# Fitting a helical minibinder to a STAS domain

This site on a STAS domain-containing protein from Planctomycetia poses a mixed chemical problem. Its largely helical surface places nonpolar side chains beside small polar residues and several arginines. A binder has to cover the greasy parts while finding partners for the polar groups it shields from water.

Target sequence: MLNFTTSETGGVMIVSFEAVEEENLDWQFSRRDWLYKTIESREDGRFALDLTDVGYLASSEIGFLVTVKRRIDRRKGQLVLYGVAPYVLDIFRTMNLHKILEVADTRTAALARLRT

Starting minibinder, 77 residues: MDDKNKYMFQFIKSMMKHLLEEAKRNGFSPKLIERLEATLEEFEEVSKKNPDDGEIIDPYLPLLDEFLDELEKERKQ

Predicted structure:
Amino acid sequence: MLNFTTSETGGVMIVSFEAVEEENLDWQFSRRDWLYKTIESREDGRFALDLTDVGYLASSEIGFLVTVKRRIDRRKGQLVLYGVAPYVLDIFRTMNLHKILEVADTRTAALARLRT
Amino acid sequence: MDDKNKYMFQFIKSMMKHLLEEAKRNGFSPKLIERLEATLEEFEEVSKKNPDDGEIIDPYLPLLDEFLDELEKERKQ
């Protein structure tokens, strides 16, 4: 699973994915679990995923993104992705993920959509 | 059926099928393969019986995480 960092701006939690993969499985599982719990603690939470540094997604990352989307939806939250490379958009289109995941062209556009 | 439910159900089915095919192709654990087969069959039945209930996927999210983790462990052996 790709590493990520989090930040917050204007009431939106931004999850920024990194290109470097973590090989420590226990650390990966704990980071994923932490993010799920953080998402589930926020009713009506607003989230942006920054994929700027991501040129490829393996099946585990794709499953992770959809799980994140569902967990946010369960709390009546919102999710917008941005920085999605054309190759990754092609993967989304092939898997009909564009029907599930909202993608904005830029960080500014993503944040604007997340404003009520 | 809500359009979002339809695509989410399709994604869950497709992901489990993909993981199952990878496990078979690479000769991963027979127990993992059996669990994937059983879980996929169960999900197909539950989703057919409850096409308008998006909440039926929720028990499968932890299972999907477990399957992805198991495949990652198998790949790194």

All structures and binding outcomes here are computed, not measured.

At the start, binder helix 1 lays Met8, Phe11 and Met15 across a patch that includes target Ile62, Val66, Met95, Leu97 and Ile100. Binder helix 3 offers aspartates to target Arg32, Tyr36, Arg70 and Arg74. Each step modifies the running best and is compared with it.

## Step 1: Met15→Phe

With Met15→Phe in helix 1, predicted affinity is higher. Methionine touches target Ser59 and Ile62; phenylalanine keeps both and reaches Gly63 and Met95. The ring plausibly fills space left open by glycine's lack of a side chain. The substitution is kept.

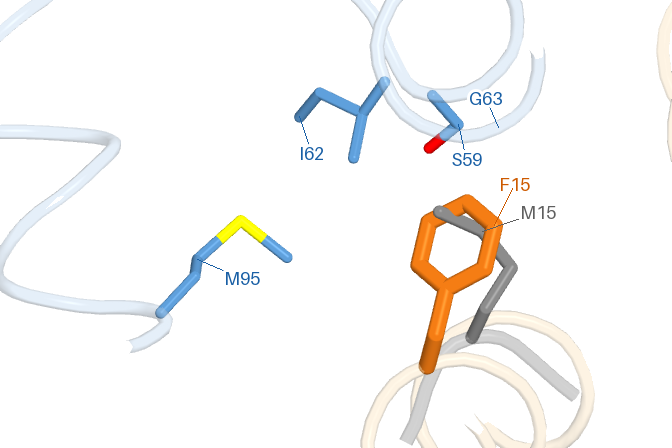
Met15→Phe, with the old side chain gray, the new one orange, and target Ser59, Ile62, Gly63 and Met95 blue. Only one of the repeated predictions is pictured each time, with dashes for its possible hydrogen bonds; some don't hold up in repeat predictions, and the text doesn't count them.

## Step 2: Asp69→Lys

The charge reversal Asp69→Lys in helix 3 is predicted to be helpful. The position stays against target Phe29 but trades a salt bridge with target Arg32 for one with Asp26. Nearby, binder Leu68 gains contact with target Phe29, so better packing may contribute too. Lysine carries forward.

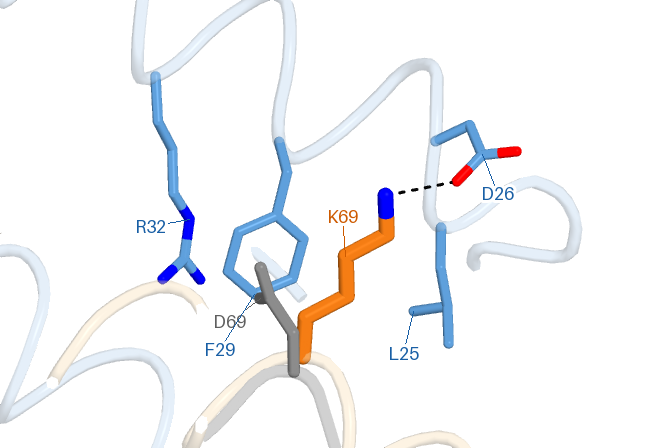
Asp69→Lys beside target Leu25, Asp26, Phe29 and Arg32.

## Step 3: Asn5→Trp + Met8→Arg + Phe11→Tyr + Lys69→Met

The modelled interface deteriorates sharply under these four substitutions, and they are dropped. No reliable binding arrangement emerges. Binder Met8 and Phe11 normally cover target Val66 and Ile100, where added charge or a hydroxyl could be costly. Methionine also cannot keep the salt bridge to target Asp26, while binder Asn5 has little contact to lose. No single cause is isolated.

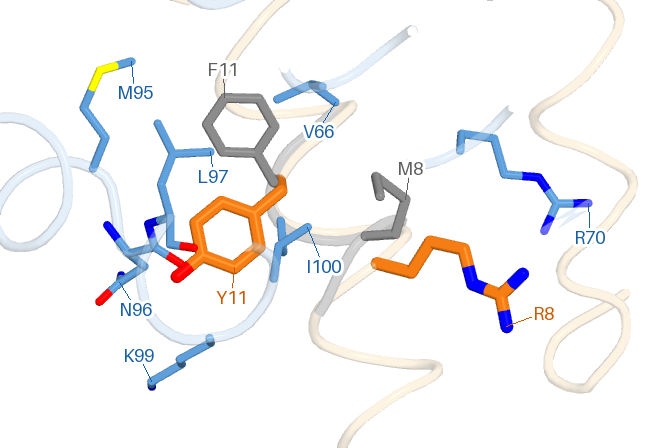
Phe11→Tyr and Met8→Arg, overlaid on the earlier pose, near target Val66, Arg70, Met95, Leu97 and Ile100.

## Step 4: Asp65→Glu

Predicted affinity is lower with Asp65→Glu, so aspartate stays. Either acid hydrogen-bonds from helix 3 to target Tyr36. The losses lie elsewhere: binder Leu68 leaves target Phe29 and Gly63, and binder Arg75 loses its hydrogen bond to target Ser59. The extra methylene may shift how the helix sits in this design.

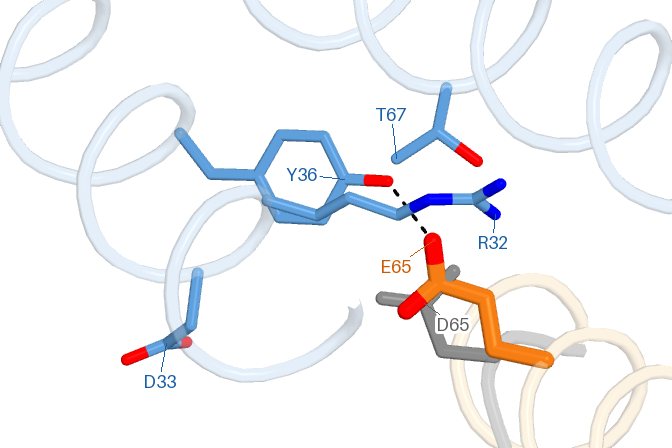
Asp65→Glu among target Arg32, Asp33, Tyr36 and Thr67.

## Step 5: Tyr7→Asn

Tyr7→Asn in helix 1 is inferior by the score and is set aside. Both residues rest against target Lys99, while target Ser59 exchanges its hydrogen bond with binder Arg75 for bonds with binder His18 and Glu22. The contacts do not clearly explain the decline, though asparagine offers less surface to bury.

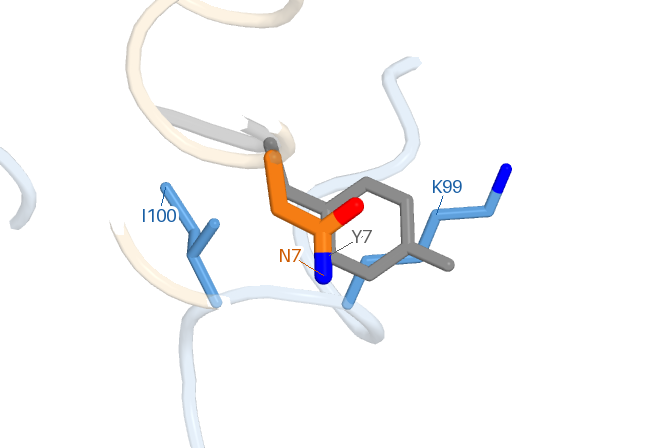
Tyr7→Asn next to target Lys99 and Ile100.

## Step 6: Met8→Tyr + Leu19→Glu + Glu55→Thr + Leu61→Ile

The modelled interface improves with this set, and all four substitutions join the running best. In helix 1, Tyr8 retains methionine's contacts with target Val66, Arg70 and Ile100, gives up target Lys69, and hydrogen-bonds to target Asp73. Binder Glu19 hydrogen-bonds to target Ser59, which leucine only grazes.

In helix 3, Ile61 adds target Arg71 to the existing Thr67 and Arg70 contacts, and position 55 remains peripheral. The new hydrogen bonds are a plausible source of the gain, but the credit belongs to the group.

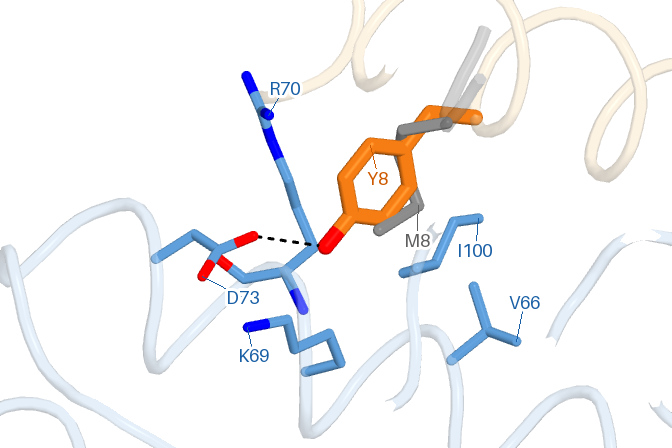
Met8→Tyr with target Val66, Lys69, Arg70, Asp73 and Ile100.

## Step 7: Leu68→Ile

Leu68→Ile is superior by the score and is adopted. From helix 3, leucine meets target Ser60 and Phe64, whereas isoleucine meets Ser60 and Gly63. Binder Glu72 also settles against target Ser60. Branching nearer the backbone may suit this stretch of small target residues.

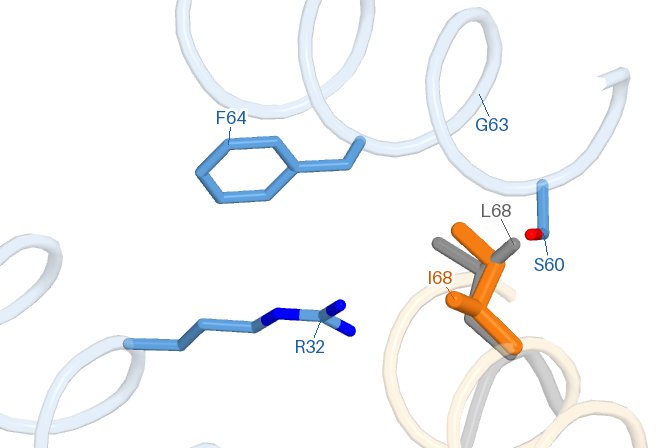
Leu68→Ile near target Arg32, Ser60, Gly63 and Phe64.

## Step 8: Lys4→Thr + Glu34→Lys + Glu72→Leu + Lys73→Tyr

This combination is predicted to be harmful and is not kept. Binder Leu72 preserves glutamate's packing but loses its salt bridge to target Arg32 and hydrogen bond to target Ser60. That loss may outweigh both a new hydrogen bond from binder Tyr73 to target Asp26 and the removal of binder Lys4's charge near target Lys69. Position 34, in binder helix 2, makes no lasting contact either way.

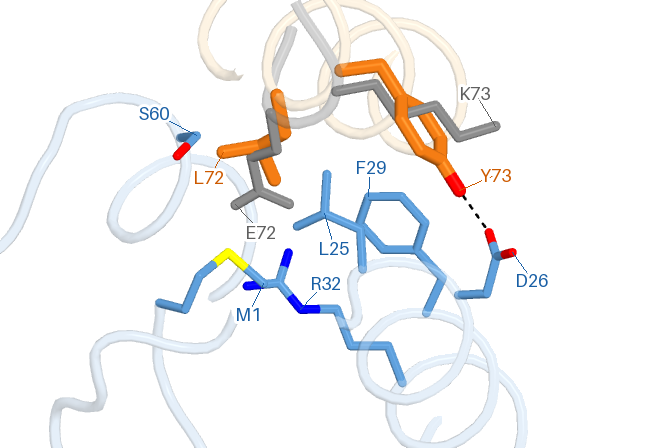
Glu72→Leu and Lys73→Tyr with target Met1, Leu25, Asp26, Phe29, Arg32 and Ser60.

## Step 9: Phe11→Trp

Phe11→Trp leaves predicted affinity about the same. Tryptophan holds target Gly63, Val66 and Leu97 but loses Ile62 and Met95, and binder Phe15 comes away from target Gly63. The nonpolar patch appears to tolerate a larger ring without rewarding it. Phenylalanine remains.

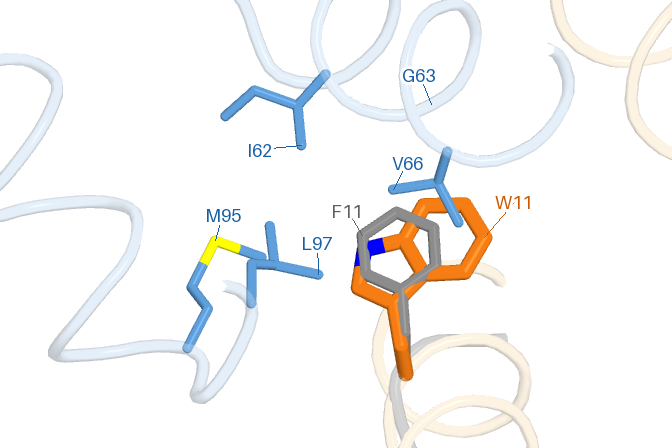
Phe11→Trp against target Ile62, Gly63, Val66, Met95 and Leu97.

## Step 10: Asp65→Glu

On the updated running best, Asp65→Glu is predicted to be harmless, with no gain. Aspartate now hydrogen-bonds to target Tyr36 and Thr67 and pairs with Arg71. Glutamate keeps the packing and salt bridge without those hydrogen bonds. The contrast with step 4 suggests that the cost of extra length depends on the surrounding residues. Aspartate is retained.

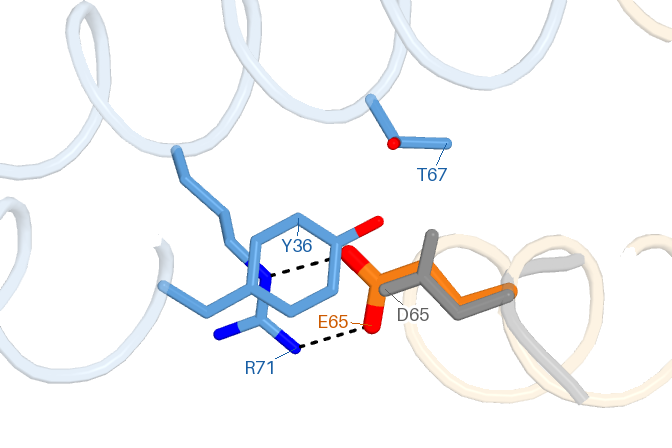
Asp65→Glu beside target Tyr36, Thr67 and Arg71.

## Step 11: Ile68→Gln

Predicted affinity is much lower with Ile68→Gln, which is rejected. Glutamine abandons target Ser60 and Gly63 and hydrogen-bonds to target Arg32, while binder Glu72 loses both its salt bridge to that arginine and its packing against Ser60. The amide seems to cost twice, removing a nonpolar contact and competing for a neighbour's partner.

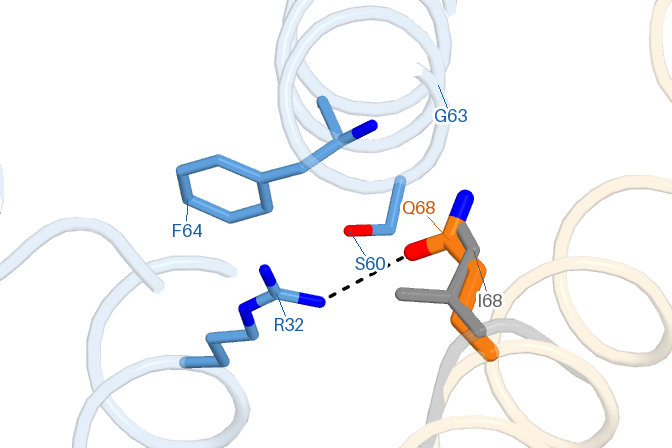
Ile68→Gln among target Arg32, Ser60, Gly63 and Phe64.

## Step 12: Tyr8→Lys + His18→Tyr + Asp58→Arg + Leu64→Arg

These substitutions are far inferior by the score, and none is kept. The variant cannot be placed with confidence, so only the former contacts offer clues. Binder Asp58 pairs with target Arg70 and Arg74, binder Tyr8 also touches Arg70, and binder Leu64 meets target Thr67; binder His18 is marginal. Three new positive charges facing an arginine-rich helix probably cause repulsion.

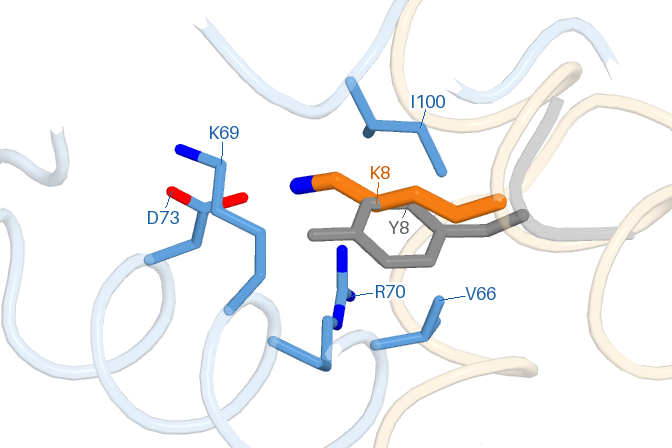
Tyr8→Lys, overlaid on the earlier pose, near target Val66, Lys69, Arg70, Asp73 and Ile100.

## Step 13: Lys4→Tyr + Tyr8→Phe + Asp65→Glu + Glu72→Tyr

With these four, the modelled interface deteriorates and the running best stands. Binder Phe8 cannot hydrogen-bond to target Asp73, although binder Tyr4 takes over that role. Binder Glu65 loses the hydrogen bond to target Tyr36. Binder Tyr72 adds contact with target Glu22 but forfeits the polar links to target Arg32 and Ser60, a possible cause shared with step 8.

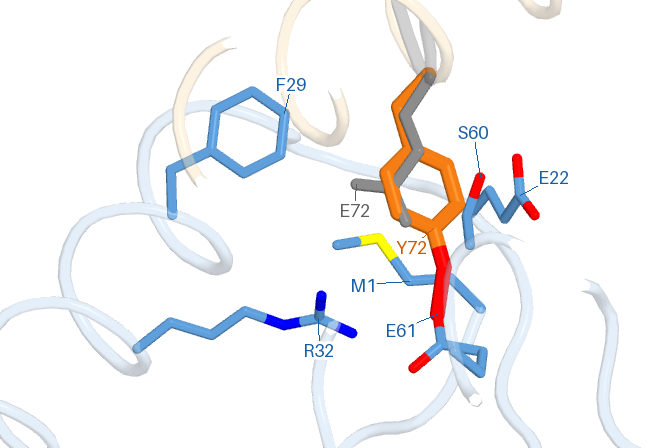
Glu72→Tyr with target Met1, Glu22, Phe29, Arg32 and Ser60.

## Step 14: Lys4→Gln

Lys4→Gln in helix 1 is predicted to be neutral and is not adopted. It removes a positive charge near target Lys69 and adds a hydrogen bond to the backbone of target Lys99. Water may dampen both effects at this edge of the interface.

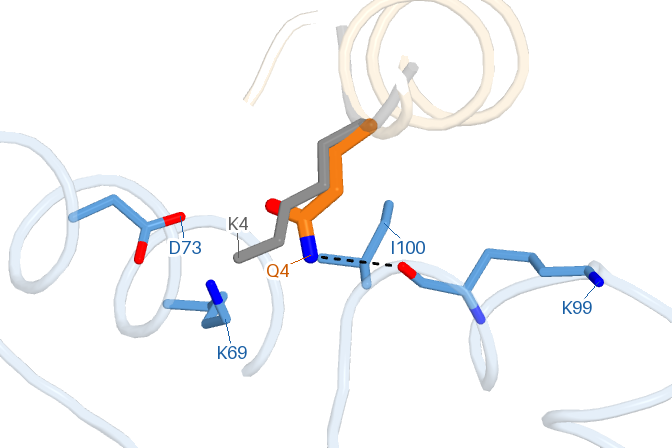
Lys4→Gln near target Lys69, Asp73, Lys99 and Ile100.

## Step 15: Lys4→Arg + Tyr8→Val + Asp65→Gln + Arg75→Tyr

This set gives lower predicted affinity and is discarded. The binder sits differently: its Arg4 pairs with target Asp90, its Gln65 hydrogen-bonds to the backbone of target Met95 and Asn96, and its Tyr75 lies against target Arg70 and Arg74. Binder Val8 makes only glancing contact. Losing the ring at 8 and the charge at 65 may undermine the earlier arrangement.

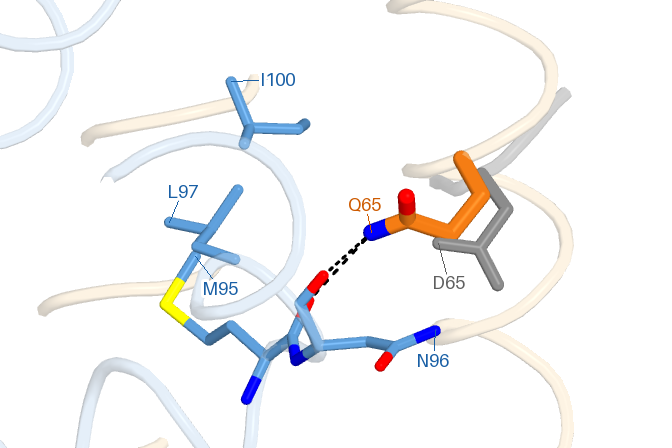
Asp65→Gln, with the old binder overlaid on the new pose, near target Met95, Asn96, Leu97 and Ile100.

## Step 16: Glu72→Leu

On its own, Glu72→Leu is predicted to be harmful, so glutamate stays. Leucine touches target Leu25 and Phe29 but cannot replace the polar bonds to target Arg32 and Ser60. Binder Asp65 now pairs with that arginine, comes close to the like charge of target Asp33, and loses its hydrogen bond to target Thr67. This supports the inference that losing binder Glu72 contributes to the declines in steps 8 and 13.

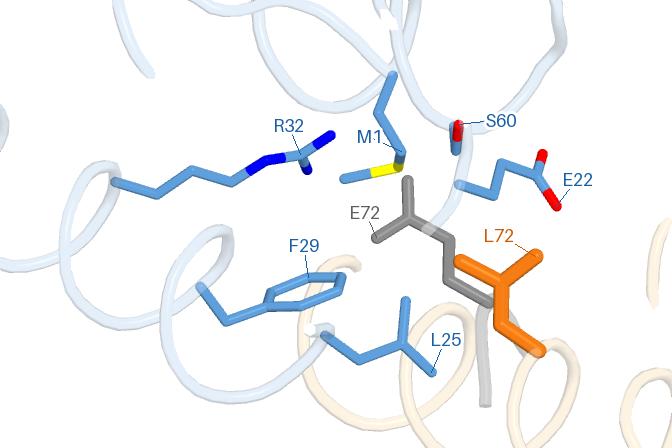
Glu72→Leu beside target Met1, Leu25, Phe29, Arg32 and Ser60.

## The overall best

The design from step 7 is the overall best, far superior to the start by the score and with a confidently modelled interface. It carries Met8→Tyr + Met15→Phe + Leu19→Glu + Glu55→Thr + Leu61→Ile + Leu68→Ile + Asp69→Lys.

Final sequence: MDDKNKYYFQFIKSFMKHELEEAKRNGFSPKLIERLEATLEEFEEVSKKNPDDGTIIDPYIPLLDEFIKELEKERKQ

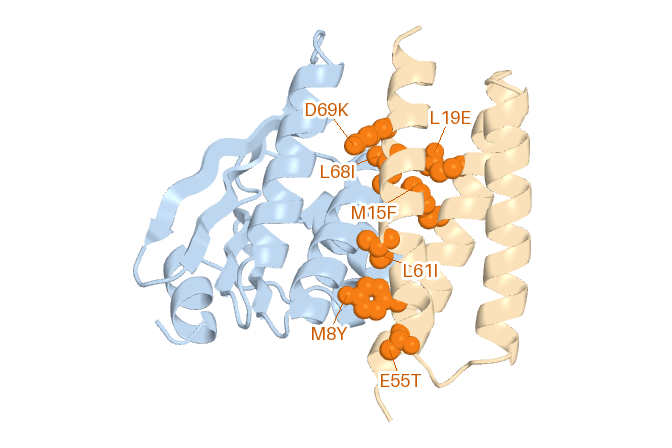
The final complex, with the target pale blue, the binder pale orange, and side chains that differ from the start as orange spheres.

## What this target wants

On binder helix 1, the predictions favor aromatic side chains: Tyr7 against target Lys99, Tyr8 over target Val66 and Ile100 with a hydrogen bond to Asp73, Phe11 on the nonpolar patch, and Phe15 over target Gly63.

On helix 3, they favor branched nonpolar residues at 61 and especially 68, flanked by well-placed charges. Binder Asp58, Asp65 and Glu72 meet target Arg70 and Arg74, Arg71, and Arg32 respectively. Binder Lys69 finds an acid, target Asp33 in the final model.

The predictions argue against a polar amide at binder position 68, replacing the acid at 72, or shrinking Tyr7 to asparagine. Grouped substitutions also suggest avoiding positive charge at 8, 58 and 64. A larger ring at 11, a longer acid at 65 and glutamine at 4 bring no predicted benefit.